The starting design is a 92-residue helical minibinder modelled against a DUF7734 domain-containing protein from Cyanophyceae.

Target: MSAPIGFRLEKYGRKHPEEVLIVNLQKASGEPDTVLIYNGYSSSLMHSTIYDPDIPLITKEDQIISIDRLASPYDPVQPNYLQTGLTRQEMEQLLLQENI

Starting design: QKPINYRLMVFPAMQLVQMKGSSKESIKNVFLFVRDKGLIDPGLEFDDDVKDDGLNDVILEMFRSMLKMAKGNPKAYERVLKLKEEFEKKIQ

A model of the two together, with the target as the first chain:
Amino acid sequence: MSAPIGFRLEKYGRKHPEEVLIVNLQKASGEPDTVLIYNGYSSSLMHSTIYDPDIPLITKEDQIISIDRLASPYDPVQPNYLQTGLTRQEMEQLLLQENI
Amino acid sequence: QKPINYRLMVFPAMQLVQMKGSSKESIKNVFLFVRDKGLIDPGLEFDDDVKDDGLNDVILEMFRSMLKMAKGNPKAYERVLKLKEEFEKKIQ
């Protein structure tokens, strides 16, 4: 059984501490969000949430629009993109290749 | 005013731990990010004339300012404090 996507993305971040993931998504509420994943840690650029680092920010109710892979450290002025515009399906294929 | 995004604060703190030896430009860009997000004192300024051997002190000042801002959330405060201590061990 595969783990929820939020946990899998955090596992990817722990395996690849040289990367930052930017996840563009729509919350179940309909609100857009941009979530950063780095070294197993999820945080929102747009919304303050309850601080609970043991629970991934991205839930199964969220609609993932796209995922970008960036080189760490995240530079918001000049982001160093490794790969842009991954769909959920494309990212899930990468996670499978990585045994995540 | 606007509530502090404590969950977001931990992200740049984790980055700073790994930035010993990073360029002034990279550290400044993280500085500008944390100031823009209200995660450090809005009056704190980046000294563009800082020398390379002063950059670790800049990172430490950023950590101290984050901790001041984090006083309203004990879990975030503890996490950032541990990250600052991790950085301090790297530079000793």

The binder's first helix lies across the target's strands and neighbouring loops. Its Arg7 hydrogen-bonds to the target backbone, Phe11 sits in a hydrophobic patch, and Gln15 meets target Pro73 and Tyr74. Helix 2 adds Asn29 against target Asp75, and Phe33 against target Leu45 and Pro76. Every verdict on binding here comes from a prediction, as does every structure, and nothing is measured. Each step mutates the incumbent, meaning the best binder so far.

## Step 1: Q15A

Q15A, in helix 1, ranks far lower than the starting design. Gln15 rests against target Tyr38, Pro73 and Tyr74 and hydrogen-bonds to the Tyr74 backbone. Alanine probably lacks the necessary reach and polar group, though the variant cannot be placed reliably.

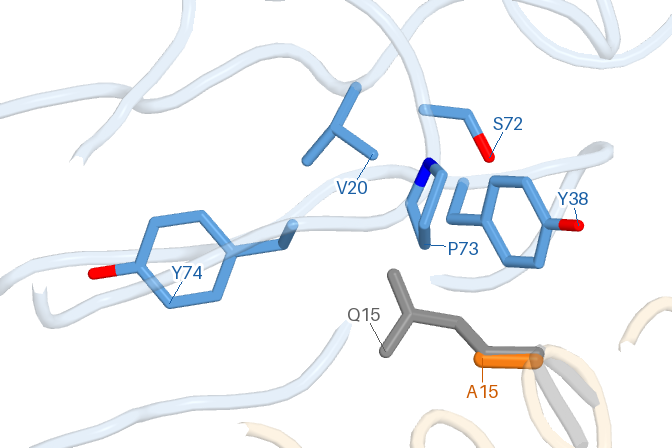
Q15A laid onto the earlier pose near target Tyr38, Pro73 and Tyr74, with the old side chain gray, the new one orange and target residues blue. Throughout, dashed lines are the polar contacts of just the one model drawn; the discussion ignores those that don't recur across predictions.

## Step 2: P3S and L8K

Together, P3S and L8K rank far lower. Pro3, in the binder's opening loop, only grazes target Ser48, whereas Leu8 in helix 1 packs against target Leu45. A charge beside that leucine is a plausible culprit, but the mutations are not separated and no dependable pose emerges.

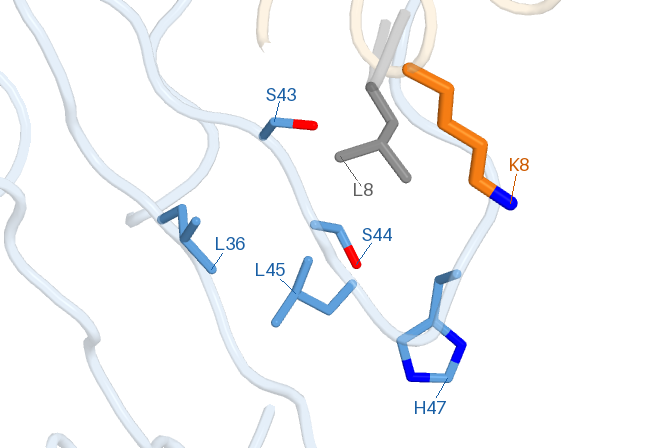
L8K beside target Leu36, Ser43 and Leu45.

## Step 3: I4Q and F11D

I4Q with F11D also ranks far lower, leaving the binder's placement uncertain. Its loop residue Ile4 merely brushes target Ser48, but Phe11 nestles among target Val20, Leu36, Tyr38 and Tyr74. A small, charged aspartate would be expected to suit that greasy patch poorly.

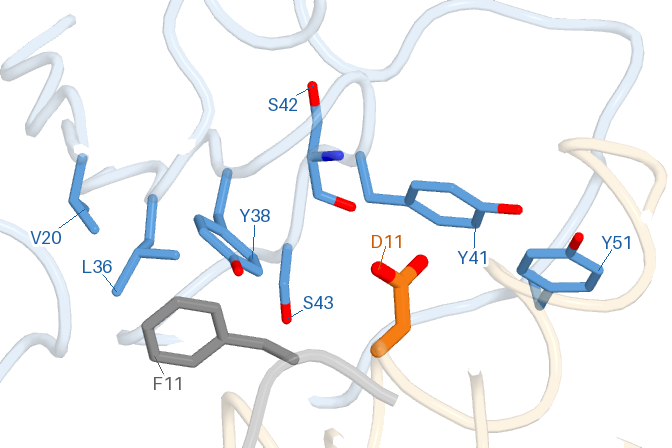
F11D among target Val20, Leu36 and Tyr38.

## Step 4: F11E

On its own, F11E ranks far lower. Of the ring's partners, glutamate keeps only target Leu36, and binder Met19 also loses target Pro73. This isolates position 11 and suggests that it needs hydrophobic bulk.

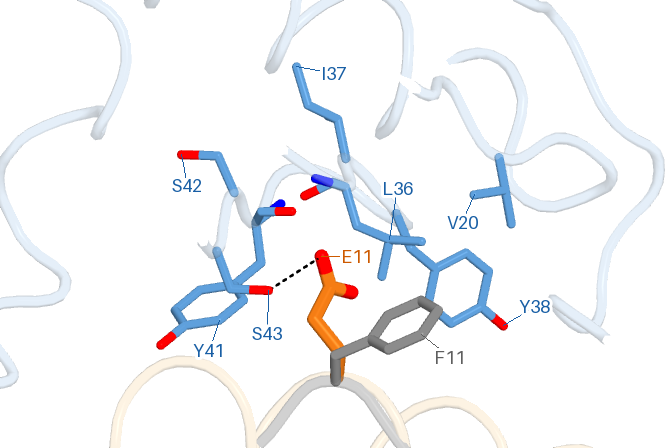
F11E with target Val20, Leu36 and Tyr38.

## Step 5: Q15Y

Q15Y lands far lower in the ranking. Tyrosine still touches target Tyr38, Pro73 and Tyr74, but the backbone hydrogen bond disappears, the pose shifts, and binder Met14 leaves target Asn39. A larger ring apparently cannot substitute for a well-placed amide.

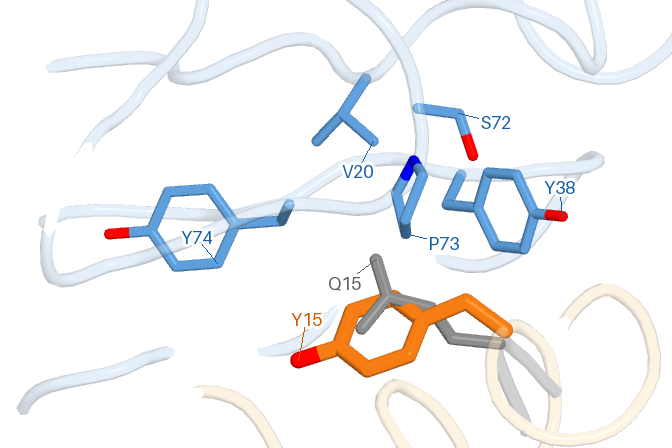
Q15Y next to target Tyr38, Pro73 and Tyr74.

## Step 6: N29S

N29S, in helix 2, ranks lower. Asn29 packs against and hydrogen-bonds to target Asp75, while serine just skims target Pro73 in a different pose. It may be too short to hold the original contact.

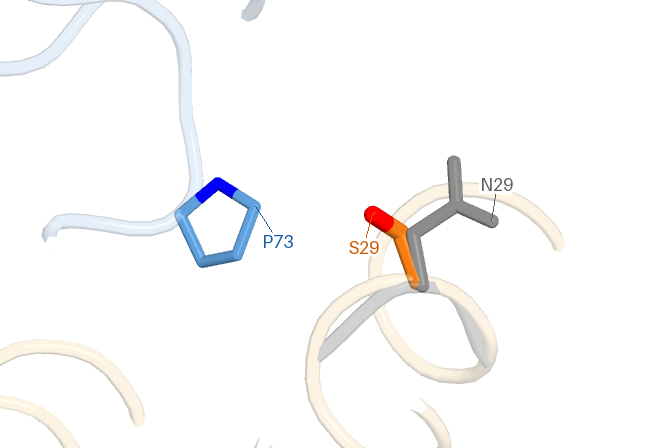
N29S near target Pro73, with the old binder laid onto the new pose.

## Step 7: R7E

The charge reversal R7E ranks far lower, with no trustworthy pose. Arg7 lies along target Tyr41, Ser43, Tyr51 and Leu57 and hydrogen-bonds to the backbone of Ser42, Asp52 and Ile55. Glutamate is shorter and cannot donate side-chain hydrogen bonds to carbonyls, which probably removes an anchor.

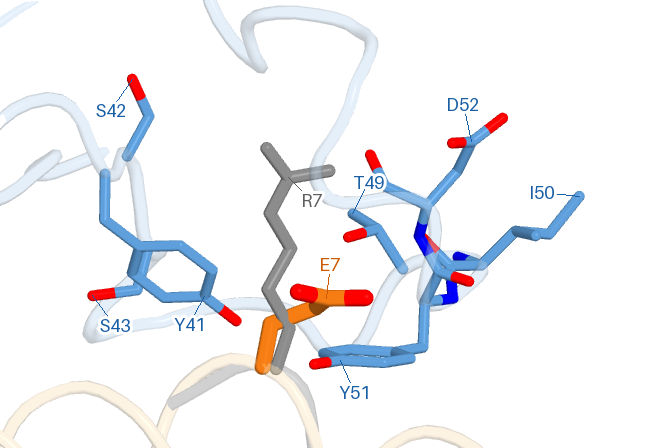
R7E laid onto the earlier pose, among target Tyr41, Ser42, Tyr51 and Asp52.

## Step 8: Q15N

Q15N ranks higher and becomes the incumbent. Asparagine gives up target Tyr38 but keeps Pro73, Tyr74 and the backbone hydrogen bond. Binder Met14 loses target Asn39, while helix 2 gains contacts: Ser26 hydrogen-bonds to target Asp75, Lys37 to the target Leu45 backbone, and Asn29 meets target Pro76. The shorter amide may let that helix settle closer while preserving the bond that alanine and tyrosine do not supply.

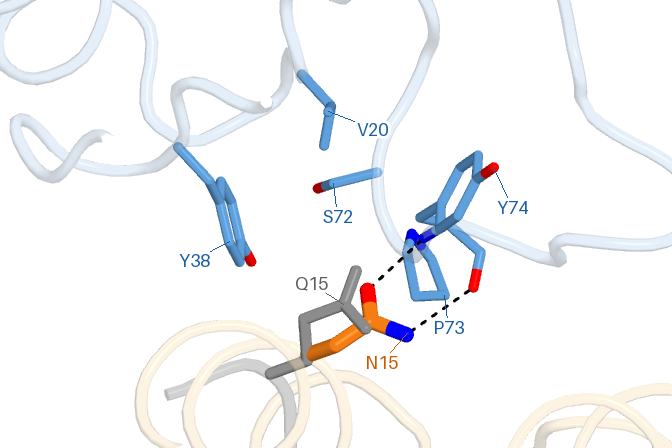
Q15N beside target Tyr38, Pro73 and Tyr74.

## Step 9: Y6V and A76V

Against the new incumbent, Y6V plus A76V ranks far lower. Tyr6 in helix 1 lightly touches target Tyr41 and Tyr51, and Ala76 in helix 4 sits against that same Tyr51. Binder Val6 only grazes target Pro53, and Val76 has no stable partner. Binder Arg7 also loses its bond to target Asp52, and Val10 its contact with target Tyr51, so either mutation may disturb this corner.

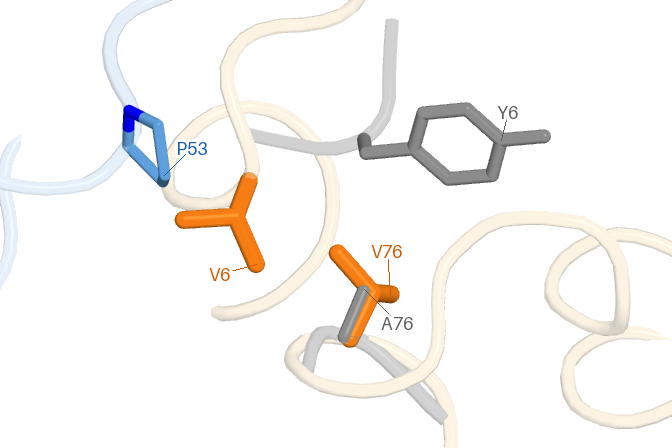
Y6V and A76V near target Pro53, with the old binder laid onto the new pose.

## Step 10: Y6L and L8N

Pairing Y6L with L8N ranks far lower. Binder Leu6 makes no lasting contact, and Asn8 trades packing against target Leu45 for a hydrogen bond to target Ser43. Binder Val10 and Asn29 lose target Tyr51 and Pro76, respectively. The new polar contact seems a poor exchange for the lost packing.

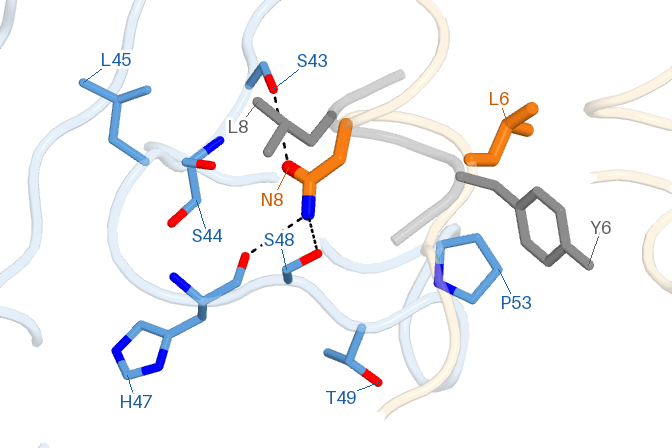
L8N and Y6L with target Ser43, Leu45 and Pro53.

## Step 11: N29E

With N29E, the design ranks far lower. Glutamate keeps target Pro76 but loses Val77 and the hydrogen bond to Asp75, plausibly because the carboxylates repel. Binder Glu25 and Phe33 also lose target Gln78 and Pro76, respectively. Taken with serine, this points to a need for the neutral amide.

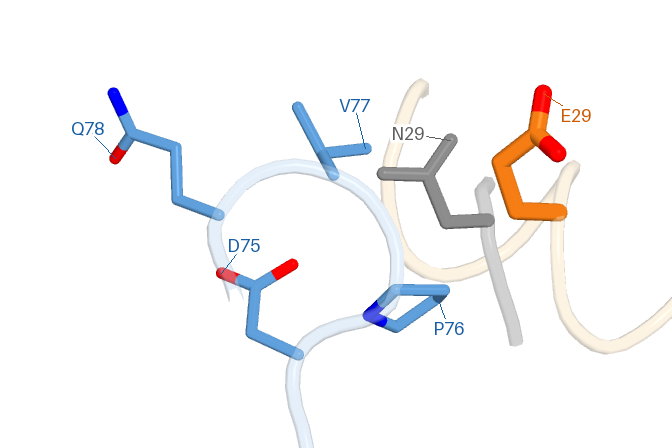
N29E facing target Asp75, Pro76, Val77 and Gln78.

## Step 12: P12F

P12F, in helix 1, ranks higher and is carried forward with Q15N. Proline has no consistent target contact, whereas phenylalanine packs against target Tyr74. Added aromatic contact and the removal of a proline from a helix could both help. Meanwhile, binder Arg7 swaps a backbone bond with target Tyr41 for one to Ile50, and binder Asn29 loses target Pro76.

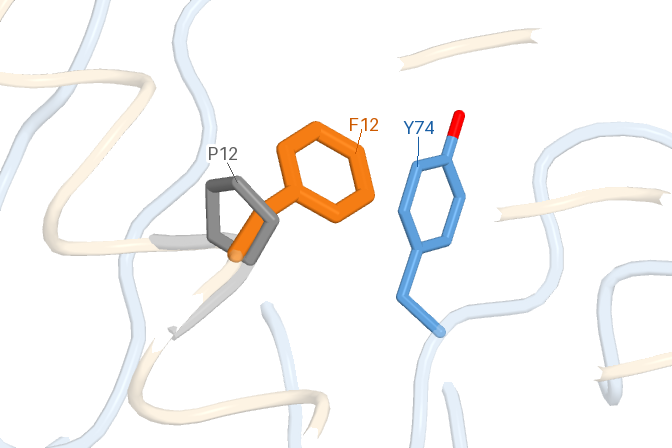
P12F beside target Tyr74.

## Step 13: Y6N and L8M

Y6N and L8M together rank lower. Binder Tyr6 now packs against target Tyr51, which asparagine only brushes. Binder Met8 retains target Leu45 and adds a backbone hydrogen bond to target Ser43, but binder Lys37 loses its bond to that leucine. Staying hydrophobic at position 8 may explain the milder drop than with lysine or asparagine, although the accompanying mutations differ.

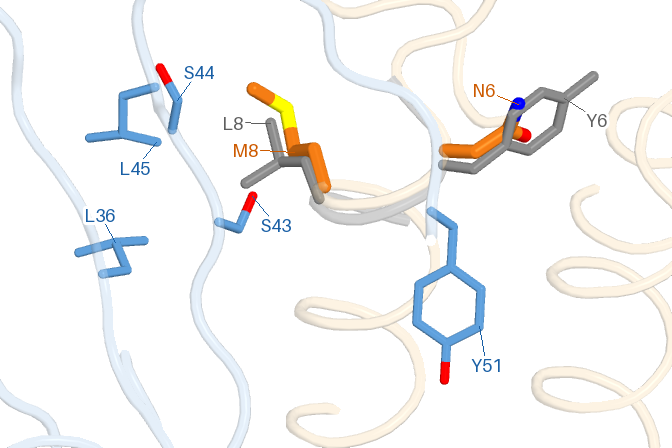
L8M and Y6N near target Ser43, Leu45 and Tyr51.

## Step 14: Q18Y and V30F

The combination of Q18Y in helix 1 and V30F in helix 2 ranks far lower. Both original residues sit at the interface's fringe. Tyr18 now packs against target Tyr38, while Phe30 only skims target Tyr74 and Pro76. Target Tyr74 loses binder Phe12 and meets binder Phe33 instead, hinting that the added bulk crowds this area.

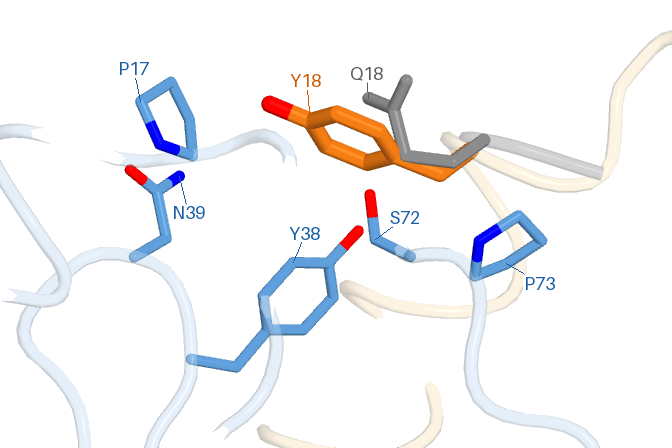
Q18Y with target Tyr38, Ser72 and Pro73.

## Step 15: K37I and K75W

K37I with K75W ranks about level, so the incumbent stays. Ile37 in helix 2 forfeits the hydrogen bond to the target Leu45 backbone, and position 75 in helix 4 moves from target Tyr51 to Pro53. Binder Tyr6, Arg7 and Val10 shed contacts too. These losses may matter little, or the tryptophan may offset them.

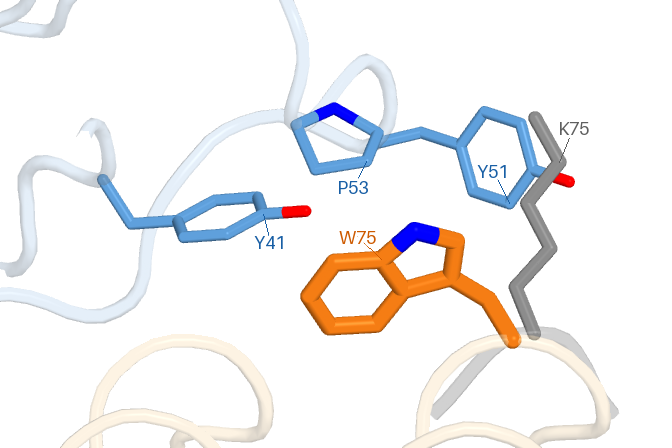
K75W near target Tyr41, Tyr51 and Pro53.

## Step 16: E25D

E25D, in helix 2, leaves the ranking essentially unchanged and is not kept. The shorter acid loses the hydrogen bond to target Gln78, which suggests that this bond contributes little.

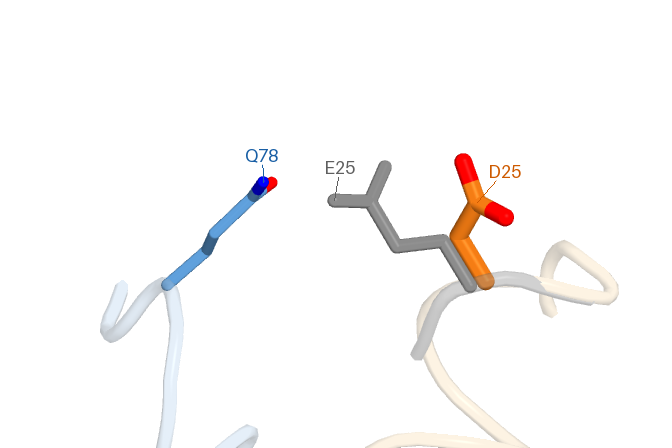
E25D beside target Gln78.

## Step 17: M9I

M9I roughly ties with the incumbent and is also left behind. Neither side chain at this helix 1 position engages the target consistently, which fits the tolerance, although binder Tyr6 loses target Tyr51.

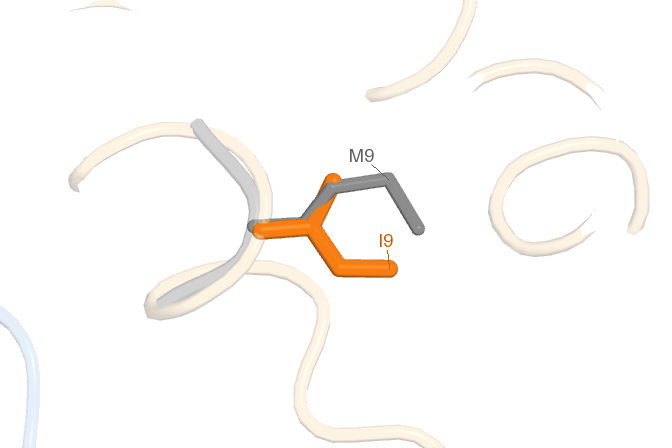
M9I, with no target residue close enough to draw.

## Step 18: M66F and R79M

M66F plus R79M ranks higher, and both are kept. In helix 4, Arg79 only grazes target Tyr51, whereas Met79 lies against target Tyr41, a natural partner for a flexible nonpolar side chain. Position 66 in helix 3 has no regular target contact either way, so any effect is probably indirect. Binder Ile4 gains a backbone hydrogen bond to target Ser48 and Met14 regains target Asn39, while binder Arg7 and Val10 lose target Ile50 and Tyr41, respectively. Neither mutation can be credited alone.

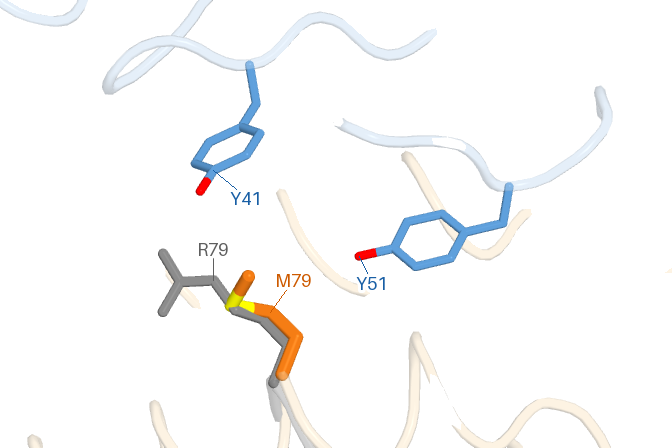
R79M beside target Tyr41 and Tyr51.

## What this target wants

The best design carries P12F, Q15N, M66F and R79M. It ranks far higher than the start and has a confidently predicted interface.

Final design: QKPINYRLMVFFAMNLVQMKGSSKESIKNVFLFVRDKGLIDPGLEFDDDVKDDGLNDVILEMFRSFLKMAKGNPKAYEMVLKLKEEFEKKIQ

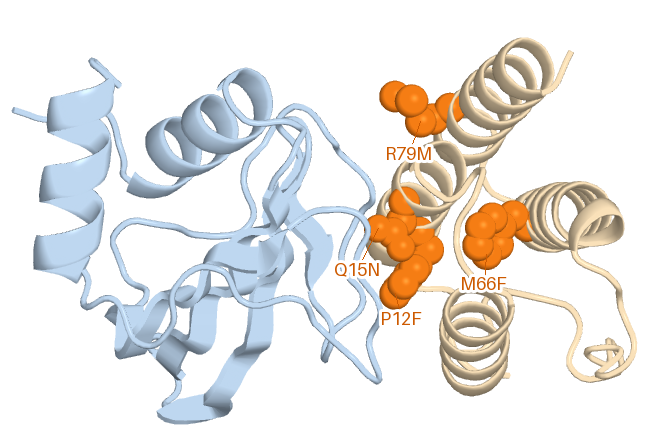
The whole final complex, with the target pale blue, the binder pale orange and side chains that differ from the start as orange spheres.

The predictions favor an interface carried by helix 1, with arginine at position 7 to bond to the target backbone and a large hydrophobe at 11 for the patch around target Val20, Leu36 and Tyr38. Along the target's Pro73 to Val77 loop, they favor an aromatic ring at binder position 12 and short neutral amides at 15 and 29. Paired mutations give more tentative support to binder Leu8 against target Leu45, Tyr6 and Ala76 against target Tyr51, and Met79 against target Tyr41, accompanied by binder Phe66.

The predictions disfavor acids at binder positions 7, 11 and 29, and replacements at 15 or 29 that sacrifice the hydrogen bond. Polar residues at 8 and added aromatic bulk at both 18 and 30 also look risky, while the conservative changes at 9 and 25 make little predicted difference.